# Designing a nanobody against a T9SS type A sorting domain

This site asks a binder to cover exposed hydrophobic side chains on a β-sheet while accommodating the positive and negative charges on the same strands and neighbouring loops. Burying the first is usually favourable, but burying the second without partners is costly. The target is a T9SS type A sorting domain-containing protein from Chitinophagaceae, possibly just one domain of it, and the binder is a 116-residue nanobody. All structures and binding outcomes here are computed, not measured.

Target sequence: MINEVLVNPDPFTNAFTLEINCNQNLHAIVRLINAEDRIVKLFSWYLLKGANITSIEDISSTVGGKCRLDVINQDGTLLHTIDVTQSN

Starting nanobody: QVQLQESGGGLVQAGGSLRLSCVASGRTPNVDFMVWFRQAPGKERKFVAAIYGDYKVYAESVKGRFTISRDNAKNTVHLQMNSLKPEDTAVYYCHSDDYKTGEEYWGKGTQVTVSS

Numbering is sequential along each chain, not by an antibody scheme. In the starting model, the nanobody's CDR1 and CDR2 lie over target I39 to S44, CDR3 meets the region around target R31 and D37, and the framework reaches the target loop from Q74 to G76. Each mutant is made from, and compared with, the incumbent, the best design so far. Substitutions are always in the binder.

## 1. Y52→F/D97→E

In CDR2, Y52 rests against target I39 and hydrogen-bonds to its backbone. In CDR3, D97 forms a salt bridge with target R31. The mutant removes the hydroxyl from the first and lengthens the second by a methylene.

It ranks far lower, and the prediction no longer places the nanobody reliably. Both substitutions are conservative, which suggests that at least one position has exacting geometry, though the pair cannot reveal which.

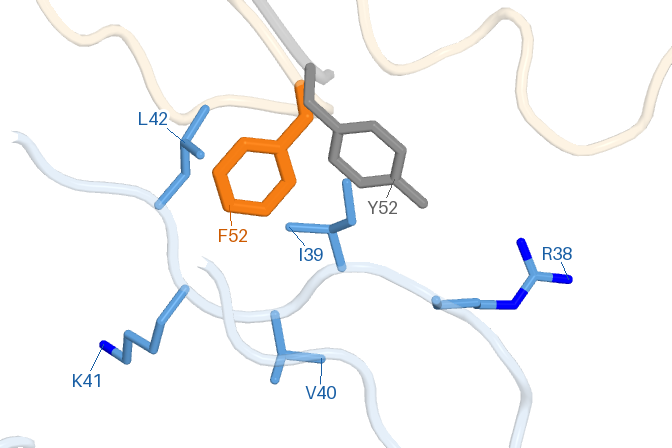
Y52→F beside target R38 to L42, with the old side chain in gray, the new one in orange and target residues in blue. The close-ups each come from a single predicted structure, whose polar contacts are dashed; the text follows the consensus of the predictions, so the two can differ.

## 2. Y99→K/K100→Y

Two CDR3 neighbours trade places. Y99 lies against target R31, I33, D37 and I39, and makes hydrogen bonds involving the D37 backbone and R68. K100 forms a salt bridge with target D37.

The swap underperforms badly in silico, leaving no dependable binding mode. A lysine at 99 would offer less surface to the isoleucines and bring positive charge near target arginines, although the change at 100 may also contribute.

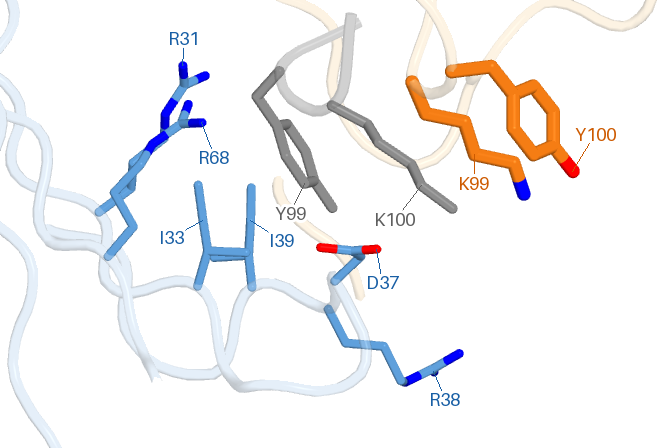
Y99→K/K100→Y with target R31, I33, D37, I39 and R68.

## 3. F33→S/Y52→Q

F33, in CDR1, covers target I39 and L42, while Y52 also leans on I39. Both rings give way to smaller polar side chains.

The ranking falls steeply and the placement becomes uncertain. Stripping this much nonpolar surface probably leaves target I39 poorly covered, but the cost cannot be divided between the substitutions.

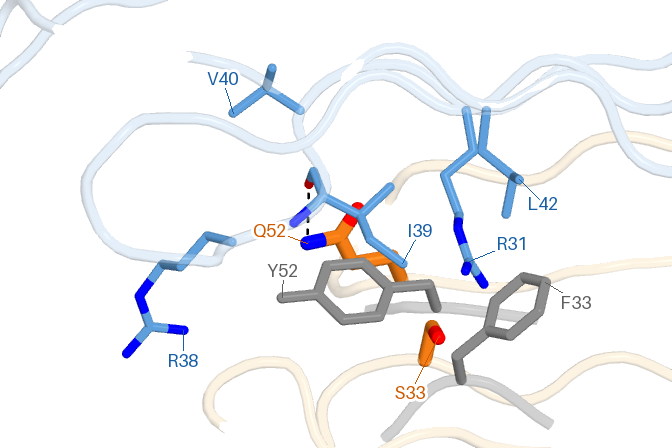
F33→S/Y52→Q near target R31, I39 and L42.

## 4. Y52→W/Y99→F

Both positions stay aromatic. Y52, on target I39, grows into an indole, and Y99, amid target R31, I33, D37 and I39, loses its hydroxyl.

This mutant also ranks far below the incumbent, without a trustworthy complex. Aromatic character alone is evidently insufficient. Crowding at 52, lost hydrogen bonding at 99, or both could be responsible.

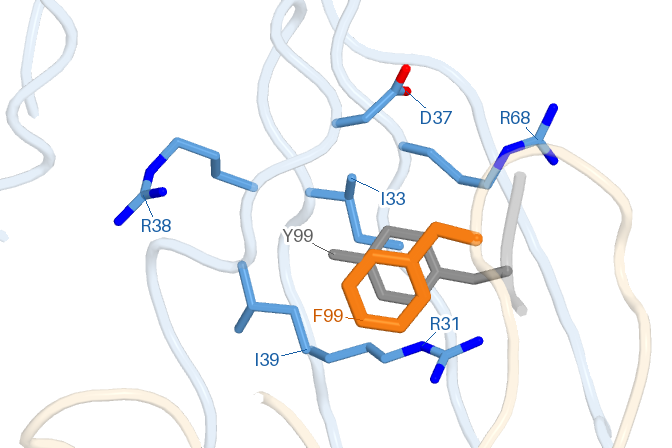
Y99→F among target R31, I33, D37, I39 and R68.

## 5. F33→I/Y99→E

A branched aliphatic side chain replaces F33 over target I39 and L42. An acid replaces Y99, which touches target R31 and D37 as well as the isoleucines.

The pair underperforms heavily in silico, and its docking is unresolved. Glutamate could in principle pair with an arginine, but it would also approach target D37 and give up the ring's coverage. Isoleucine at 33 may carry a cost of its own.

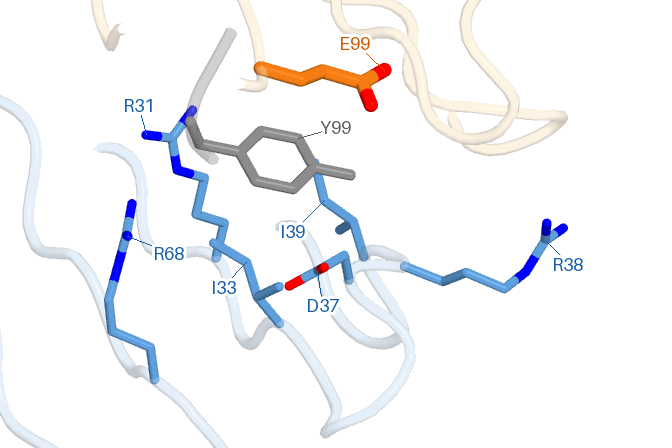
Y99→E with target R31, I33, D37, I39 and R68.

## 6. F33→L/V57→R

Leucine takes over from F33 at target I39 and L42. In CDR2, arginine replaces V57, which sits on the target strand at L42, F43 and S44.

The result ranks much lower, with no reliable orientation. A long, charged side chain plausibly fits badly where a compact valine lay against the strand, but leucine's share of the loss is unknown.

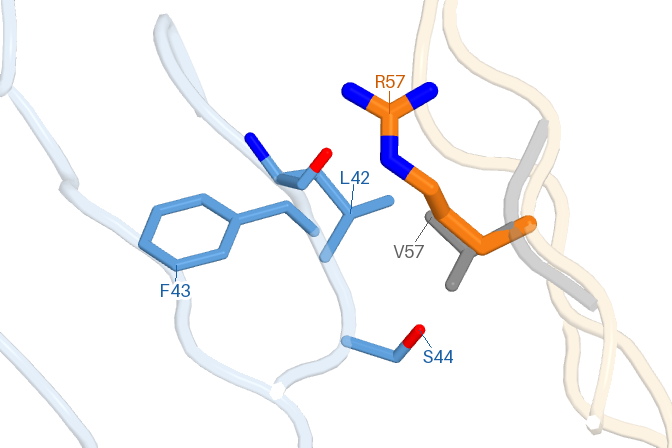
V57→R beside target L42, F43 and S44.

## 7. Y52→W/Y58→H

Tryptophan again replaces Y52 at target I39. This time it accompanies a substitution at CDR2 residue Y58, which only grazes target S44.

The mutant falls far behind the incumbent, and its position on the target is ill-defined. Because Y58 is peripheral and mutant 4 shares the tryptophan, the bulkier ring at 52 is the likelier cause, though it is not tested alone.

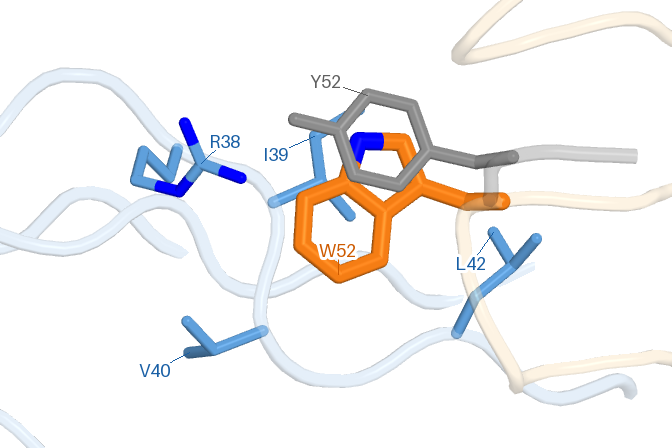
Y52→W next to target R38, I39, V40 and L42.

## 8. F33→M/G53→D

A flexible methionine replaces F33 on target I39 and L42. Aspartate replaces G53, a CDR2 residue with no persistent target contact.

This mutant outperforms the starting design in silico and becomes the incumbent. M33 keeps I39 and L42 and also reaches target R31, while D53 forms a salt bridge with target R38. In the framework, F37 loses contact with target Q74, and E44 approaches the like-charged target D75. The new ion pair and the adaptable hydrophobic chain are both credible explanations, and neither is isolated.

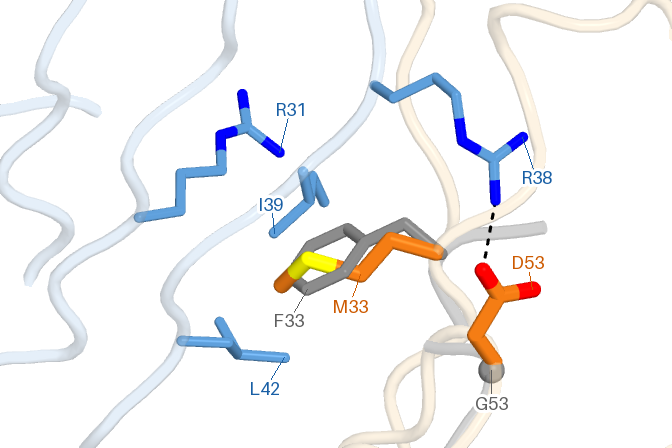
F33→M/G53→D with target R31, R38, I39 and L42.

## 9. D97→W

The aspartate that pairs with target R31 becomes a large, neutral aromatic residue.

The ranking drops sharply, and no convincing complex emerges. Tryptophan can stack against arginine, but here it apparently cannot stand in for a small acid. Lost charge pairing and added bulk may both matter.

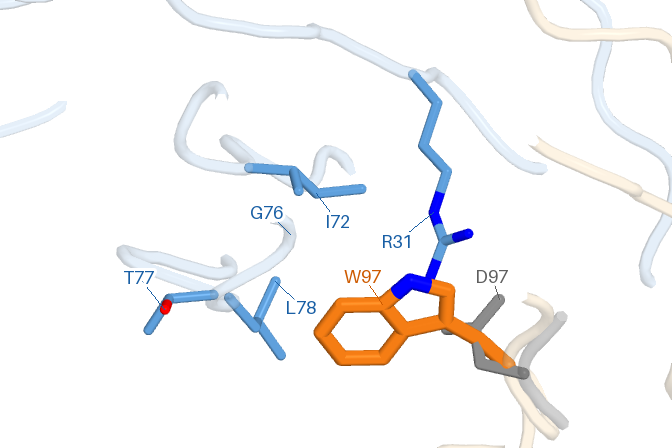
D97→W near target R31, I72, G76 and L78.

## 10. K100→R

K100 touches target D37 and forms a salt bridge with it. Arginine retains the charge in a broader group.

The mutant ranks about level with the incumbent and is not kept. R100 still touches D37 but no longer forms the salt bridge, and binder E44 moves away from target D75. Unless these effects cancel, the ion pair at 100 seems to add little.

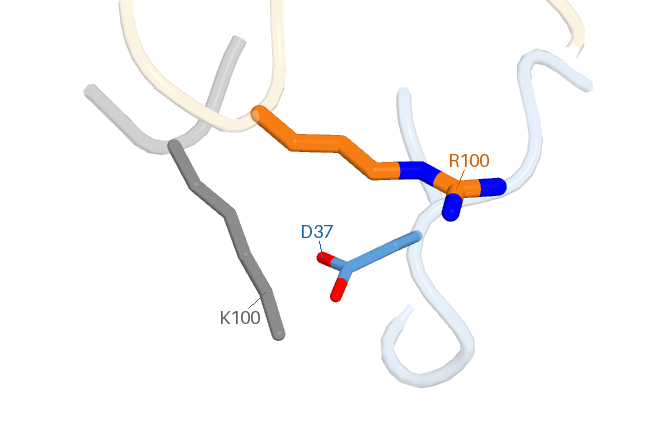
K100→R beside target D37.

## 11. N30→Y

N30, in CDR1, makes only glancing contact with target D37. Tyrosine offers a much larger surface.

The ranking is essentially unchanged, so asparagine stays. Y30 finds no lasting contact, and binder E44 again parts from target D75. The position probably lies too far out for extra surface to help.

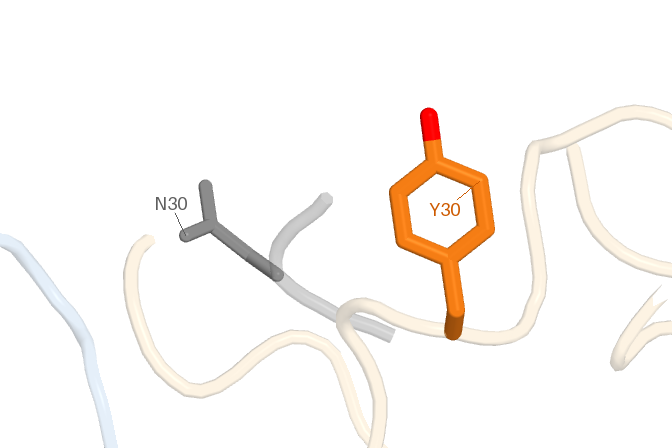
N30→Y, with no target residue close enough to be drawn.

## 12. N30→D

The same asparagine, at the fringe of target D37, becomes an acid of similar size.

This mutant performs on a par with the incumbent in silico and is set aside. D30 has no stable contact with the target. Binder E44 leaves target D75, and the salt bridge from binder K100 to target D37 disappears, again suggesting that this bridge is dispensable.

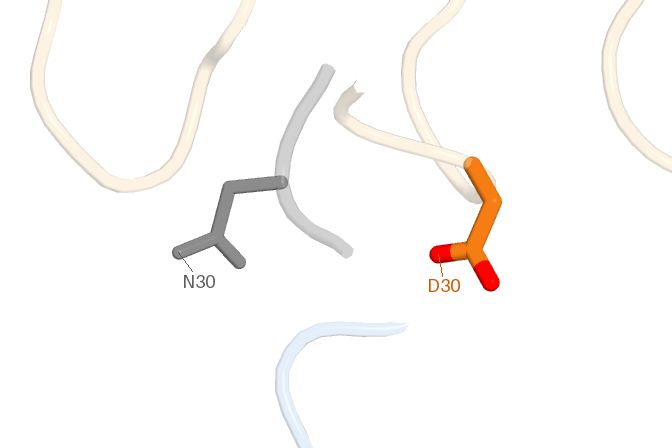
N30→D, with no target residue within drawing range.

## 13. V57→I

V57, lying along target L42, F43 and S44, gains one carbon and remains β-branched.

There is no appreciable change in rank, and valine is retained. I57 keeps L42 and F43 but exchanges S44 for target I29. This looks like an even trade within a patch that accepts either compact hydrophobic residue.

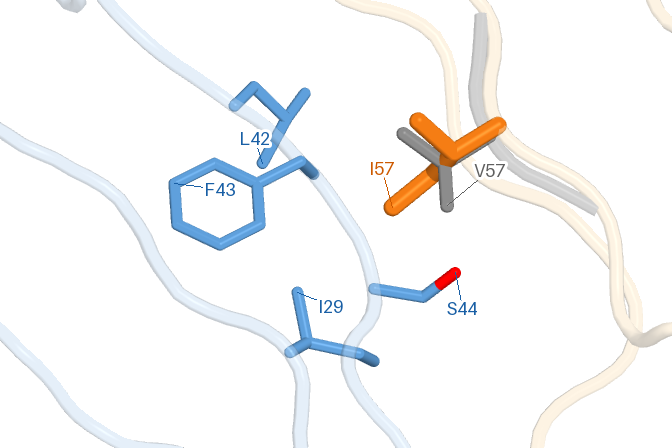
V57→I with target I29, L42, F43 and S44.

## 14. Y52→H

Histidine, a smaller and more polar ring, replaces the tyrosine that covers target I39 and hydrogen-bonds to its backbone.

On its own, this substitution underperforms severely in silico and leaves the binding mode in doubt. It shows directly that position 52 is sensitive. Together with the phenylalanine, glutamine and tryptophan mutants, it suggests a need for tyrosine's particular size and reach.

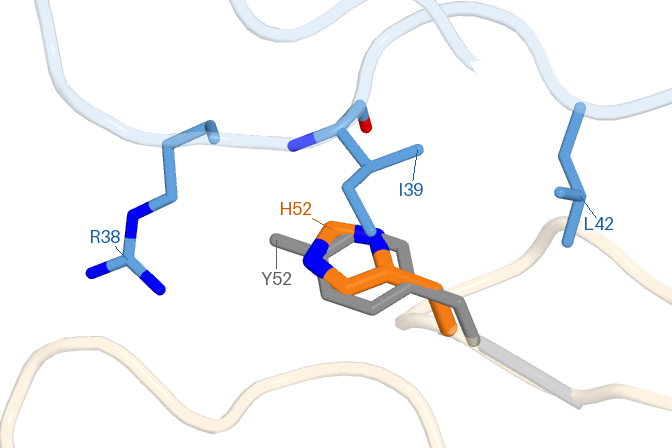
Y52→H beside target R38, I39 and L42.

## 15. Y55→L

In CDR2, Y55 lies across target V40, K41 and L42 and hydrogen-bonds to the V40 backbone. Leucine is smaller and entirely nonpolar.

The mutant ranks higher and takes over as incumbent. L55 gives up the hydrogen bond, but keeps the other contacts and adds target I39. A closer hydrophobic fit probably outweighs the lost bond. Binder E44 also leaves target D75, although that shift accompanies no gain in mutants 10 to 12.

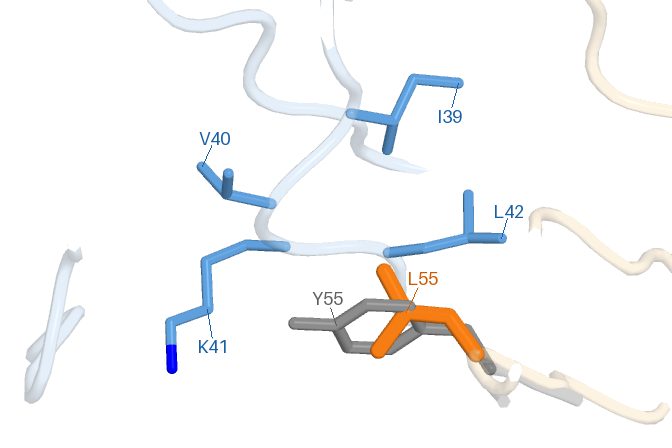
Y55→L along target I39, V40, K41 and L42.

## 16. V31→D/M34→N

Two hydrophobic CDR1 residues become polar. Neither V31 nor M34 has a sustained contact with the target.

The pair outperforms the incumbent in silico and is carried forward. D31 and N34 do not engage the target either, so the contacts leave the gain unexplained. An indirect effect on loop shape or overall charge is possible.

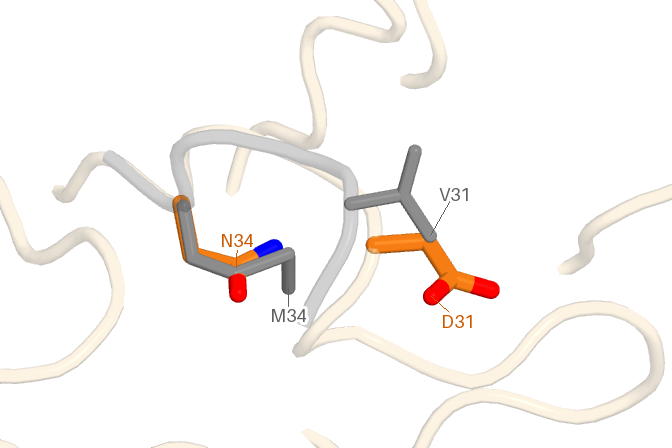
V31→D/M34→N, with no target residue near enough to be shown.

## 17. D97→R

This substitution reverses the charge of D97, the salt-bridge partner of target R31.

The mutant ranks far lower and is dropped. R97 sits close to the positive charges of target R31 and R68. Binder D32 now pairs with R31, but Y99 loses its contacts with R31 and I39 and its hydrogen bond to the D37 backbone. Binder E44 also returns to the vicinity of target D75. Repulsion and extra bulk probably disturb CDR3, consistent with the tryptophan result in pointing to a small acid here.

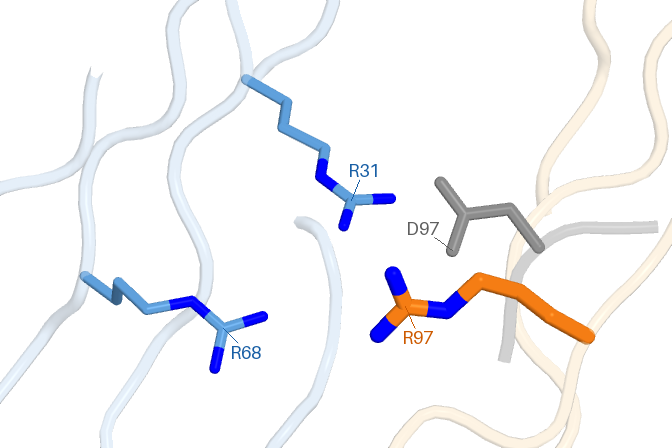
D97→R near target R31 and R68.

## The resulting design

The best design is mutant 16, which carries V31→D/F33→M/M34→N/G53→D/Y55→L. It ranks far higher than the starting nanobody, and its interface is predicted with confidence.

Final nanobody: QVQLQESGGGLVQAGGSLRLSCVASGRTPNDDMNVWFRQAPGKERKFVAAIYDDLKVYAESVKGRFTISRDNAKNTVHLQMNSLKPEDTAVYYCHSDDYKTGEEYWGKGTQVTVSS

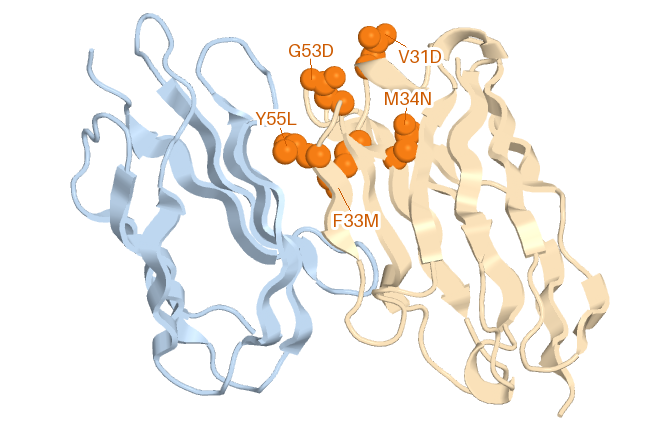
The final complex, with the target in pale blue, the binder in pale orange and side chains that differ from the start as orange spheres.

## What this target wants from a binder

The predictions favour close nonpolar coverage of target I39, L42 and their neighbours. On the binder, this means methionine at 33, leucine at 55, and valine or isoleucine at 57. They also favour tyrosine at 52, which lies against target R38 and I39 in the final model. Its original hydrogen bond is not evident there, so shape may matter as much as the hydroxyl.

Around this patch, the models favour aspartates facing the target's arginines: binder D97 for R31 and binder D53 for R38. The case for D97 rests on single substitutions, whereas D53 and M33 are supported only as a pair. Binder Y99 spans target R31, I33, D37 and I39 and is worth preserving, although it is never varied alone.

The framework completes the modelled interface, with binder F37, R45, K46 and F47 against the target loop from Q74 to G76, and F47 also on I29. These positions are untested. Binder positions 30 and 100 tolerate the substitutions tried, and the polar pair at 31 and 34 is favoured for reasons that remain unclear.

The predictions argue most directly against a bulky or positive residue at 97 and against histidine at 52. With less certainty, they also disfavour other replacements of Y52 or Y99, a small polar residue at 33 and arginine at 57.